The target was riboflavin kinase from Thermoprotei.

Target sequence: MRILLKARYIKGFDKARYFMRLEPYKNIFRQYLGKDPFEGTFNIKVQNISYKDLVNKCKNTMTIPDFHYNGRILGGLYIWRGEMKDLGEILVIRPFRSSHEEDVLEIVSDKIISKSLDVKPGDLIELYIDC

Starting minibinder sequence: QEVLTPDTLAKKMKRAARQVKKRYSTPEERRAAFRPIARELLAELGLGSEEDAAEMVEDMMEILDAM

This is the structural model for those sequences.
Amino acid sequence: MRILLKARYIKGFDKARYFMRLEPYKNIFRQYLGKDPFEGTFNIKVQNISYKDLVNKCKNTMTIPDFHYNGRILGGLYIWRGEMKDLGEILVIRPFRSSHEEDVLEIVSDKIISKSLDVKPGDLIELYIDC
Amino acid sequence: QEVLTPDTLAKKMKRAARQVKKRYSTPEERRAAFRPIARELLAELGLGSEEDAAEMVEDMMEILDAM
Repeated sequence: MRILLKARYIKGFDKARYFMRLEPYKNIFRQYLGKDPFEGTFNIKVQNISYKDLVNKCKNTMTIPDFHYNGRILGGLYIWRGEMKDLGEILVIRPFRSSHEEDVLEIVSDKIISKSLDVKPGDLIELYIDC
Repeated sequence: QEVLTPDTLAKKMKRAARQVKKRYSTPEERRAAFRPIARELLAELGLGSEEDAAEMVEDMMEILDAM
């Protein structure tokens, strides 16, 4: 089932991009996205829904458990397939241990979303996820 | 064994950057002092490139300026 999410772009320190450069995360996102991911995430604050609502509601929620890499344990995450107008296919993610509020999600794309869509922090955006 | 996440990396980096800010007064000195620290912490994750370290330096200096 495809659902529409309305959200606002939030800019901040993209700490995820350093982890996006690690081969296991790049491989996971490349596999689900079908393209090489841009090494960074685009943070959004969704209206009227939390990541827990999505996990409970969406049967197509994908889960990557914590895993070993290079003698260390890296954190797992939830993934949803999605789409944005004028951008195409995206992934929506929520790391298990994110310190963000529960209504914050991250978008993975092969493009730099803020530049591709010419959006600024605080702007309203719309996306679809495969729920 | 601790789970490594973007948040744990960010905490380590911010702590180191704050110490550099306390010790050095000019942006040039701070960047120069922080760069090898950032590279070492990133290398622990397998991210040893000079580009990675340069980006972390600018991220942390921007964050410290906002504090």

All structures and binding effects here were computed, not measured.

## Mutant 1: V3F+L9H

V3F+L9H was predicted to be severely damaging. In the starting binder, loop residue Val3 lay against target Ile73 and Arg97, and Leu9 in helix 1 against target Tyr18 and Phe19. The mutant could not be placed reliably, so crowding at position 3 and polarity at 9 remained only possible causes.

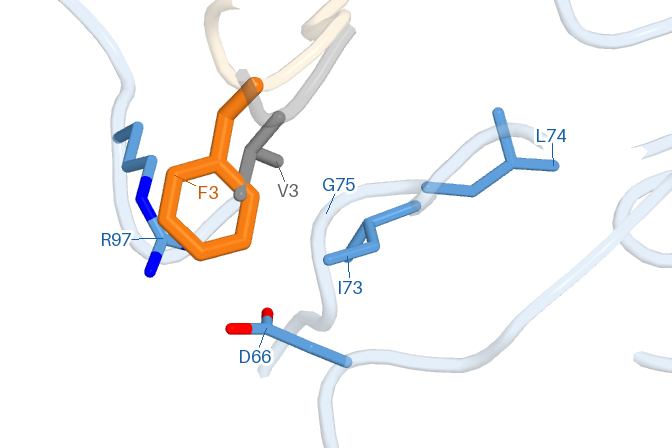
V3F near target Ile73 and Arg97, with the old side chain gray, the new one orange and target residues blue. These views use one predicted model apiece and draw its polar contacts as dashes; the discussion ignores those that don't recur across predictions.

## Mutant 2: L9H+A10F

The prediction for L9H+A10F was damaging. Binder His9 kept target Phe19 but lost Tyr18, while Phe10 touched target Phe13 and Lys15 as alanine had. Salt bridges from binder Asp52 to target Arg21 and Glu55 to target Arg17 disappeared. Polar histidine may have suited the aromatic patch poorly.

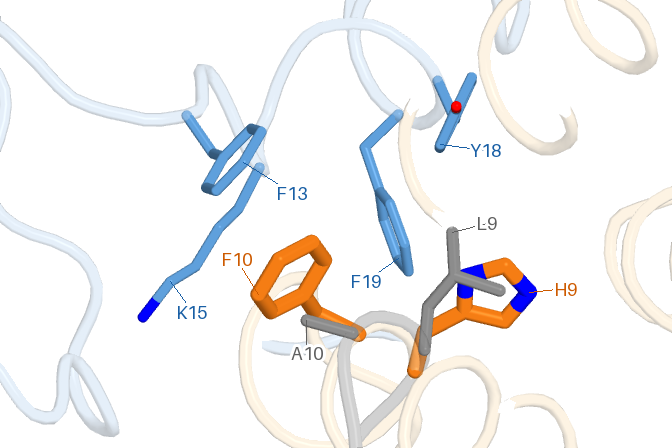
L9H and A10F beside target Phe13, Lys15, Tyr18 and Phe19.

## Mutant 3: E44L+E55P

E44L+E55P was predicted to be highly damaging, with no dependable pose. Binder Glu44 had made a backbone hydrogen bond to target Arg72, and Glu55 had paired with target Arg17 and Arg21. Proline removed that charge and may have distorted helix 3.

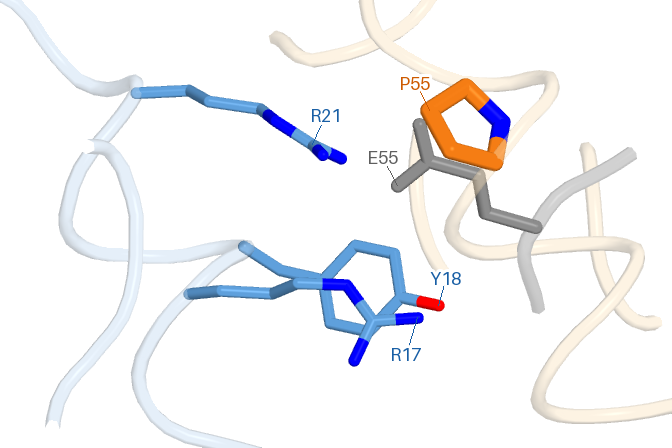
E55P laid onto the earlier pose, near target Arg17, Tyr18 and Arg21.

## Mutant 4: L47M+D59S+M60Q

These edits were predicted to be very damaging. Binder Leu47 had touched target Tyr18 and Leu22, and Met60 target Phe13. Asp59 had bonded to target Arg17 and Tyr18. Serine could not supply its salt bridge, but an uncertain pose prevented assigning blame.

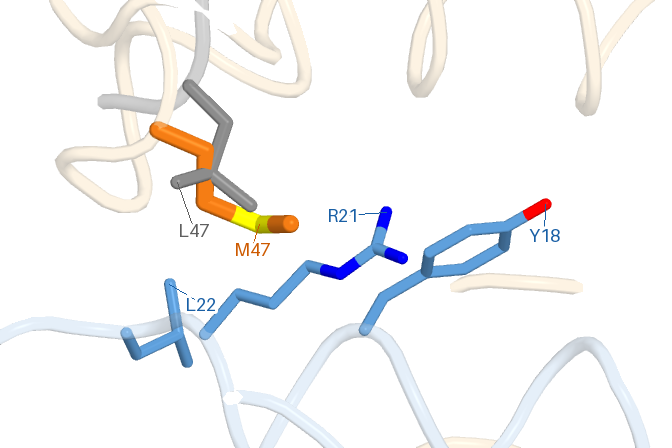
L47M near target Tyr18, Arg21 and Leu22.

## Mutant 5: E2V

E2V was predicted to be advantageous and became the current lead. Both side chains only grazed target Ile73. Elsewhere, binder Met13 gained contact with target Phe13, while Met56 and Met60 lost it. The contacts offered no clear explanation for the gain.

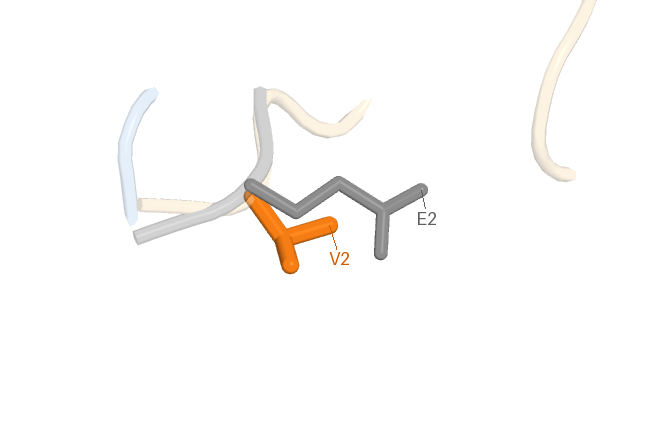
E2V, with no target residue close enough to draw.

## Mutant 6: T5N+A10F+D65R

Predicted to be advantageous, T5N+A10F+D65R was carried forward as the current lead. Binder Phe10 reached target Phe13 and Lys15, where alanine had by then touched only Lys15. Asn5 rested on target Arg97 like threonine, and position 65 made no lasting contact. Added aromatic packing was a plausible cause, though not isolated.

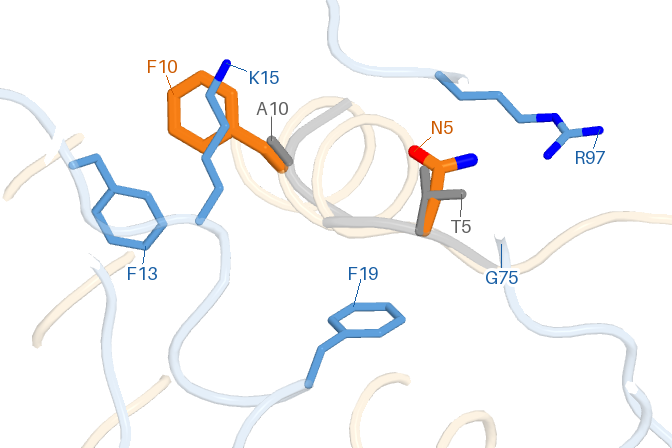
A10F and T5N near target Phe13, Lys15 and Arg97.

## Mutant 7: E44R+D59E

E44R+D59E was predicted to be strongly damaging. In helix 2, binder Arg44 gained a backbone hydrogen bond to target Arg72 but brought two positive charges together. Glu59 retained the bonds to target Arg17 and Tyr18 yet lost Phe13. Either the repulsion or the longer acid could have been responsible.

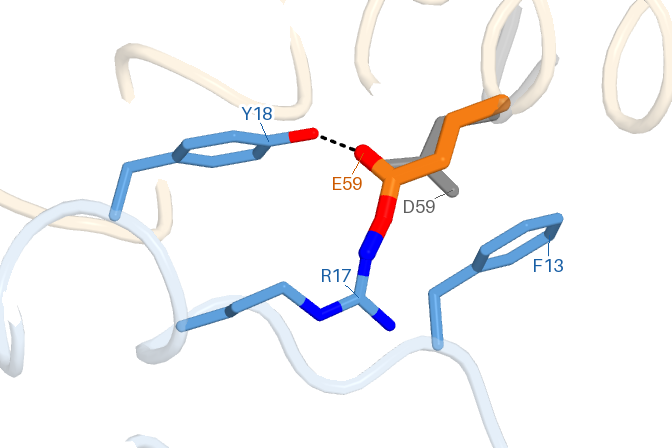
D59E with target Phe13, Arg17 and Tyr18.

## Mutant 8: L42F+L45Y+E55Y

A severely damaging effect was predicted for L42F+L45Y+E55Y, and no credible pose emerged. Binder Leu42 and Leu45 had covered target Tyr18 and Phe19, respectively. Larger rings may not have fitted there, and Tyr55 lacked the charge to pair with target Arg17 and Arg21.

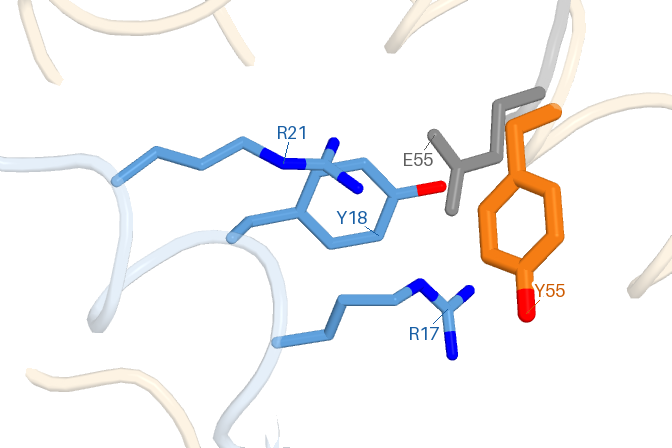
E55Y laid onto the earlier pose, beside target Arg17, Tyr18 and Arg21.

## Mutant 9: N5S+M13F

N5S+M13F was predicted to be damaging. Binder Ser5 lost asparagine's contact with target Arg97. The new ring at binder position 13 touched target Tyr18 as well as target Phe13, but binder Leu42 lost Tyr18, suggesting that one contact had displaced another.

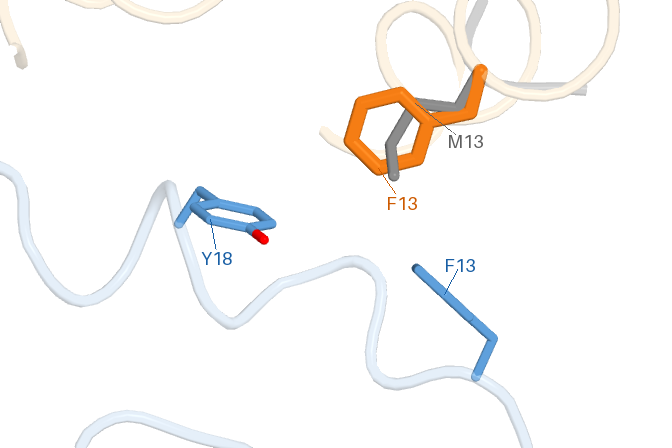
Binder edit M13F beside target Phe13 and Tyr18.

## Mutant 10: V3I+F10R+L45F

This combination was predicted to be heavily damaging. Binder Ile3 kept valine's partners, and Phe45 added target Leu22 to Phe19. Arg10 kept target Phe13 and hydrogen-bonded to Ser99, but left Lys15. Binder Asp7 also lost its salt bridge to that lysine, perhaps disturbed by the new positive charge.

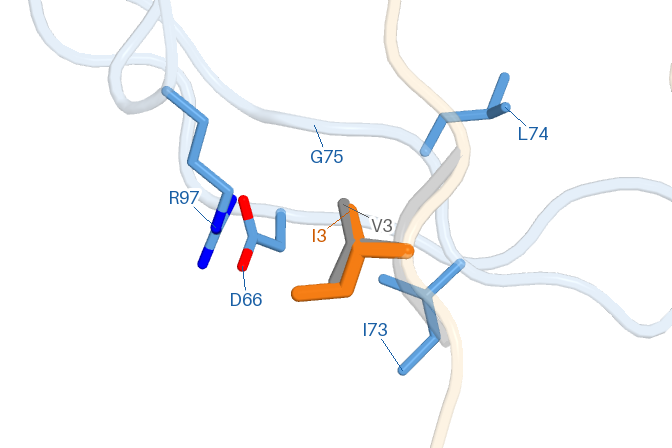
V3I near target Ile73 and Arg97.

## Mutant 11: V3T+L4I+L9F

For V3T+L4I+L9F, the predicted effect was damaging. Binder Thr3 lost target Ile73, and Phe9 kept target Phe19 but not Tyr18. Leu4 had formed backbone hydrogen bonds with target Ile73 and Gly75; Ile4 lost the latter, along with packing on Leu74. Branching close to the backbone may have hindered this strand-like pairing.

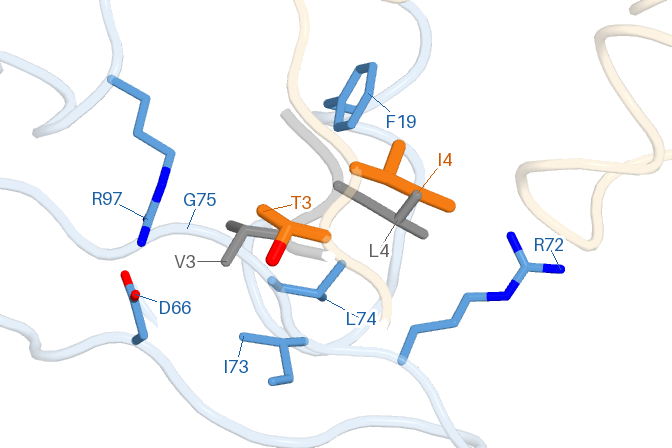
L4I and V3T along target Arg72, Ile73, Leu74 and Gly75.

## Mutant 12: Q1Y+N5D+D59Q

Q1Y+N5D+D59Q was predicted to be very damaging. Binder Tyr1 gained packing on target Ile73, and Asp5 stayed against target Arg97. Neutral Gln59 still hydrogen-bonded to target Tyr18 but lost the Arg17 salt bridge and Phe13 contact, which may have outweighed the gains.

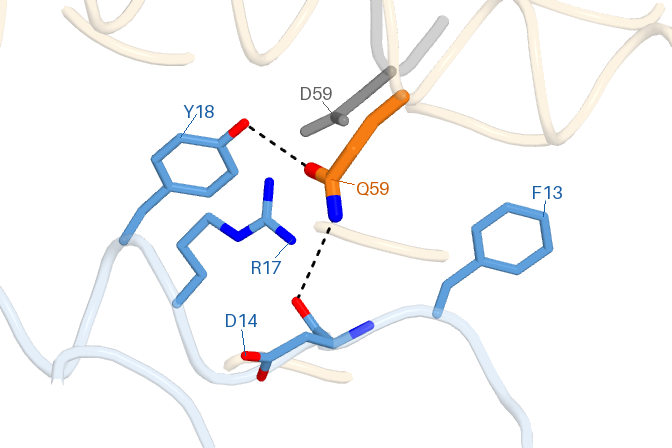
D59Q near target Phe13, Arg17 and Tyr18.

## Mutant 13: D7E+D52Y

D7E+D52Y was predicted to be tolerated, leaving the current lead in place. Binder Glu7 preserved aspartate's salt bridge to target Lys15 and hydrogen bonds to Ser99. Tyr52 traded a salt bridge with target Arg21 for packing against it, suggesting that this charge pair was dispensable.

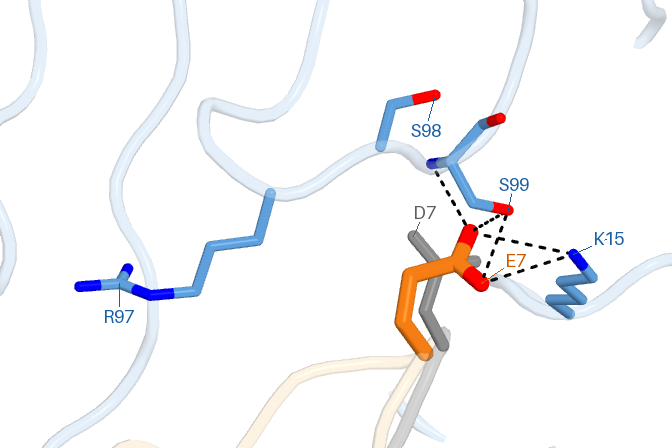
D7E among target Lys15, Ser98 and Ser99.

## Mutant 14: V3E

On its own, V3E was predicted to be severely damaging. Binder Glu3 kept valine's packing and gained a salt bridge to target Arg97, but sat near the negative target Asp66. Binder Leu4 lost both backbone hydrogen bonds, to target Ile73 and Gly75. Repulsion probably helped pull the loop out of position.

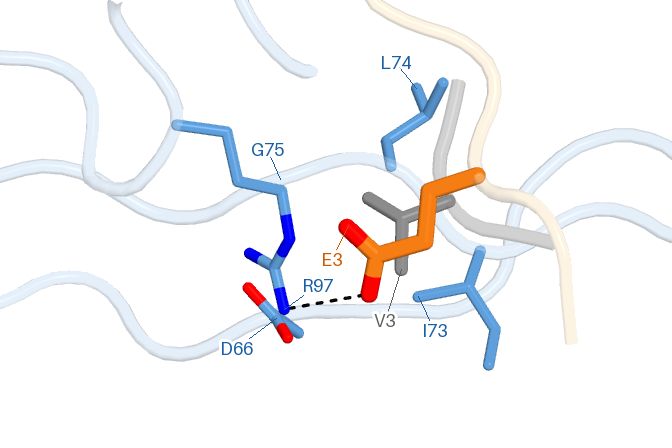
V3E near target Asp66, Ile73 and Arg97.

## Mutant 15: L9F+D52V

L9F+D52V was predicted to be advantageous and became the current lead. Binder Phe9 touched target Phe19 but gave up Tyr18, while Val52 left target Arg21 to pack on Tyr18. The two hydrophobic side chains may have covered the aromatic patch better together. Since L9F had also appeared in mutant 11, its own contribution was unclear.

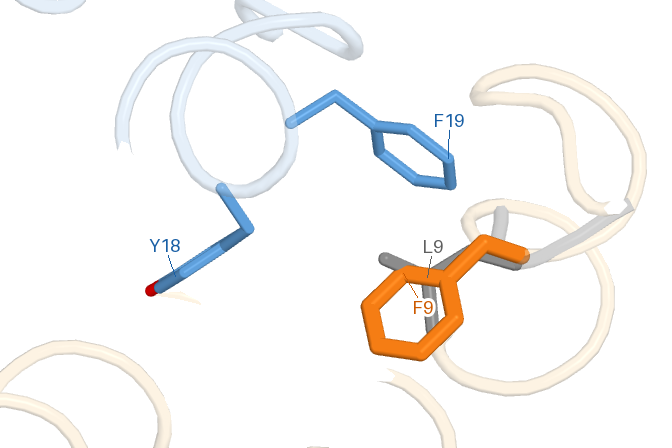
L9F beside target Tyr18 and Phe19.

## Mutant 16: T8D+A54K

The model predicted T8D+A54K to be advantageous, and both edits were kept. Binder positions 8 and 54, in helices 1 and 3, had no persistent target contact before or after. Helix stability or overall electrostatics may have mattered, but the contacts did not explain the result.

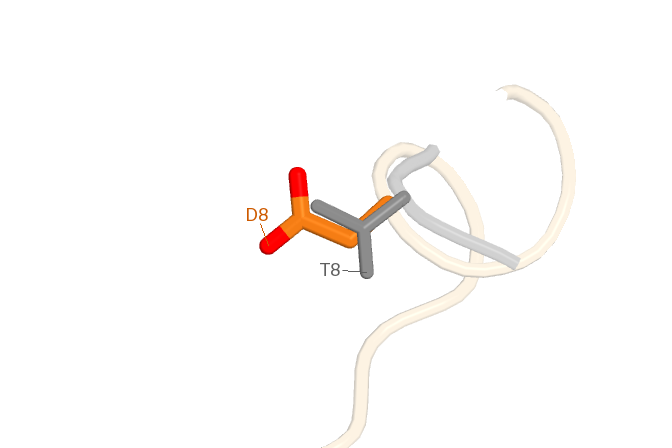
T8D, with no target residue near enough to show.

## What the predictions favored

Mutant 16 was the best design overall, with a confidently modelled interface and far better predicted binding than the start. It carried E2V+T5N+T8D+L9F+A10F+D52V+A54K+D65R.

Final sequence: QVVLNPDDFFKKMKRAARQVKKRYSTPEERRAAFRPIARELLAELGLGSEEVAKEMVEDMMEILRAM

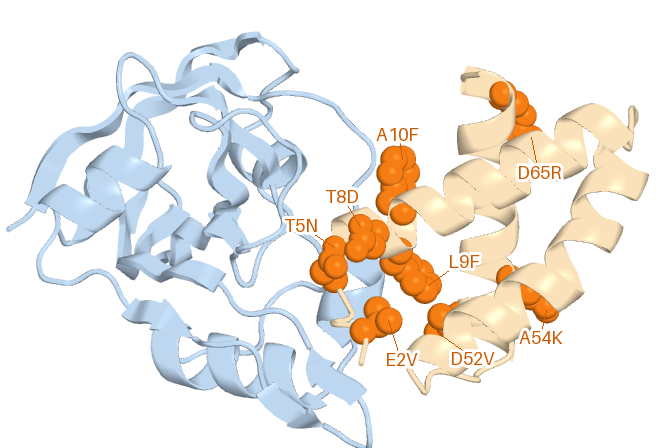
The final complex, with the target pale blue, the binder pale orange and side chains that differ from the start as orange spheres.

The predictions favored hydrophobic cover for the target's aromatic patch. Binder Phe10, Met13 and Ile63 met target Phe13; Leu42, Val52 and Met56 met Tyr18; and Leu4, Pro6, Phe9 and Leu45 met Phe19. They also favored binder Val3 and Leu4 at the target strand around Ile73, preserving the backbone hydrogen bonds to Ile73 and Gly75.

Acids were preferred opposite the target's positive residues: aspartate or glutamate at binder position 7 for Lys15, Glu55 for Arg17 and Arg21, and Asp59 for Arg17. Position 52 did not need its charge.

The clearest thing to avoid was an acid at binder position 3, near target Asp66. Histidine at 9, arginine at 10 or 44, larger rings at 13, 42 or 45, and replacements of Leu4, Glu55 or Asp59 were also disfavored, although these were only seen alongside other edits.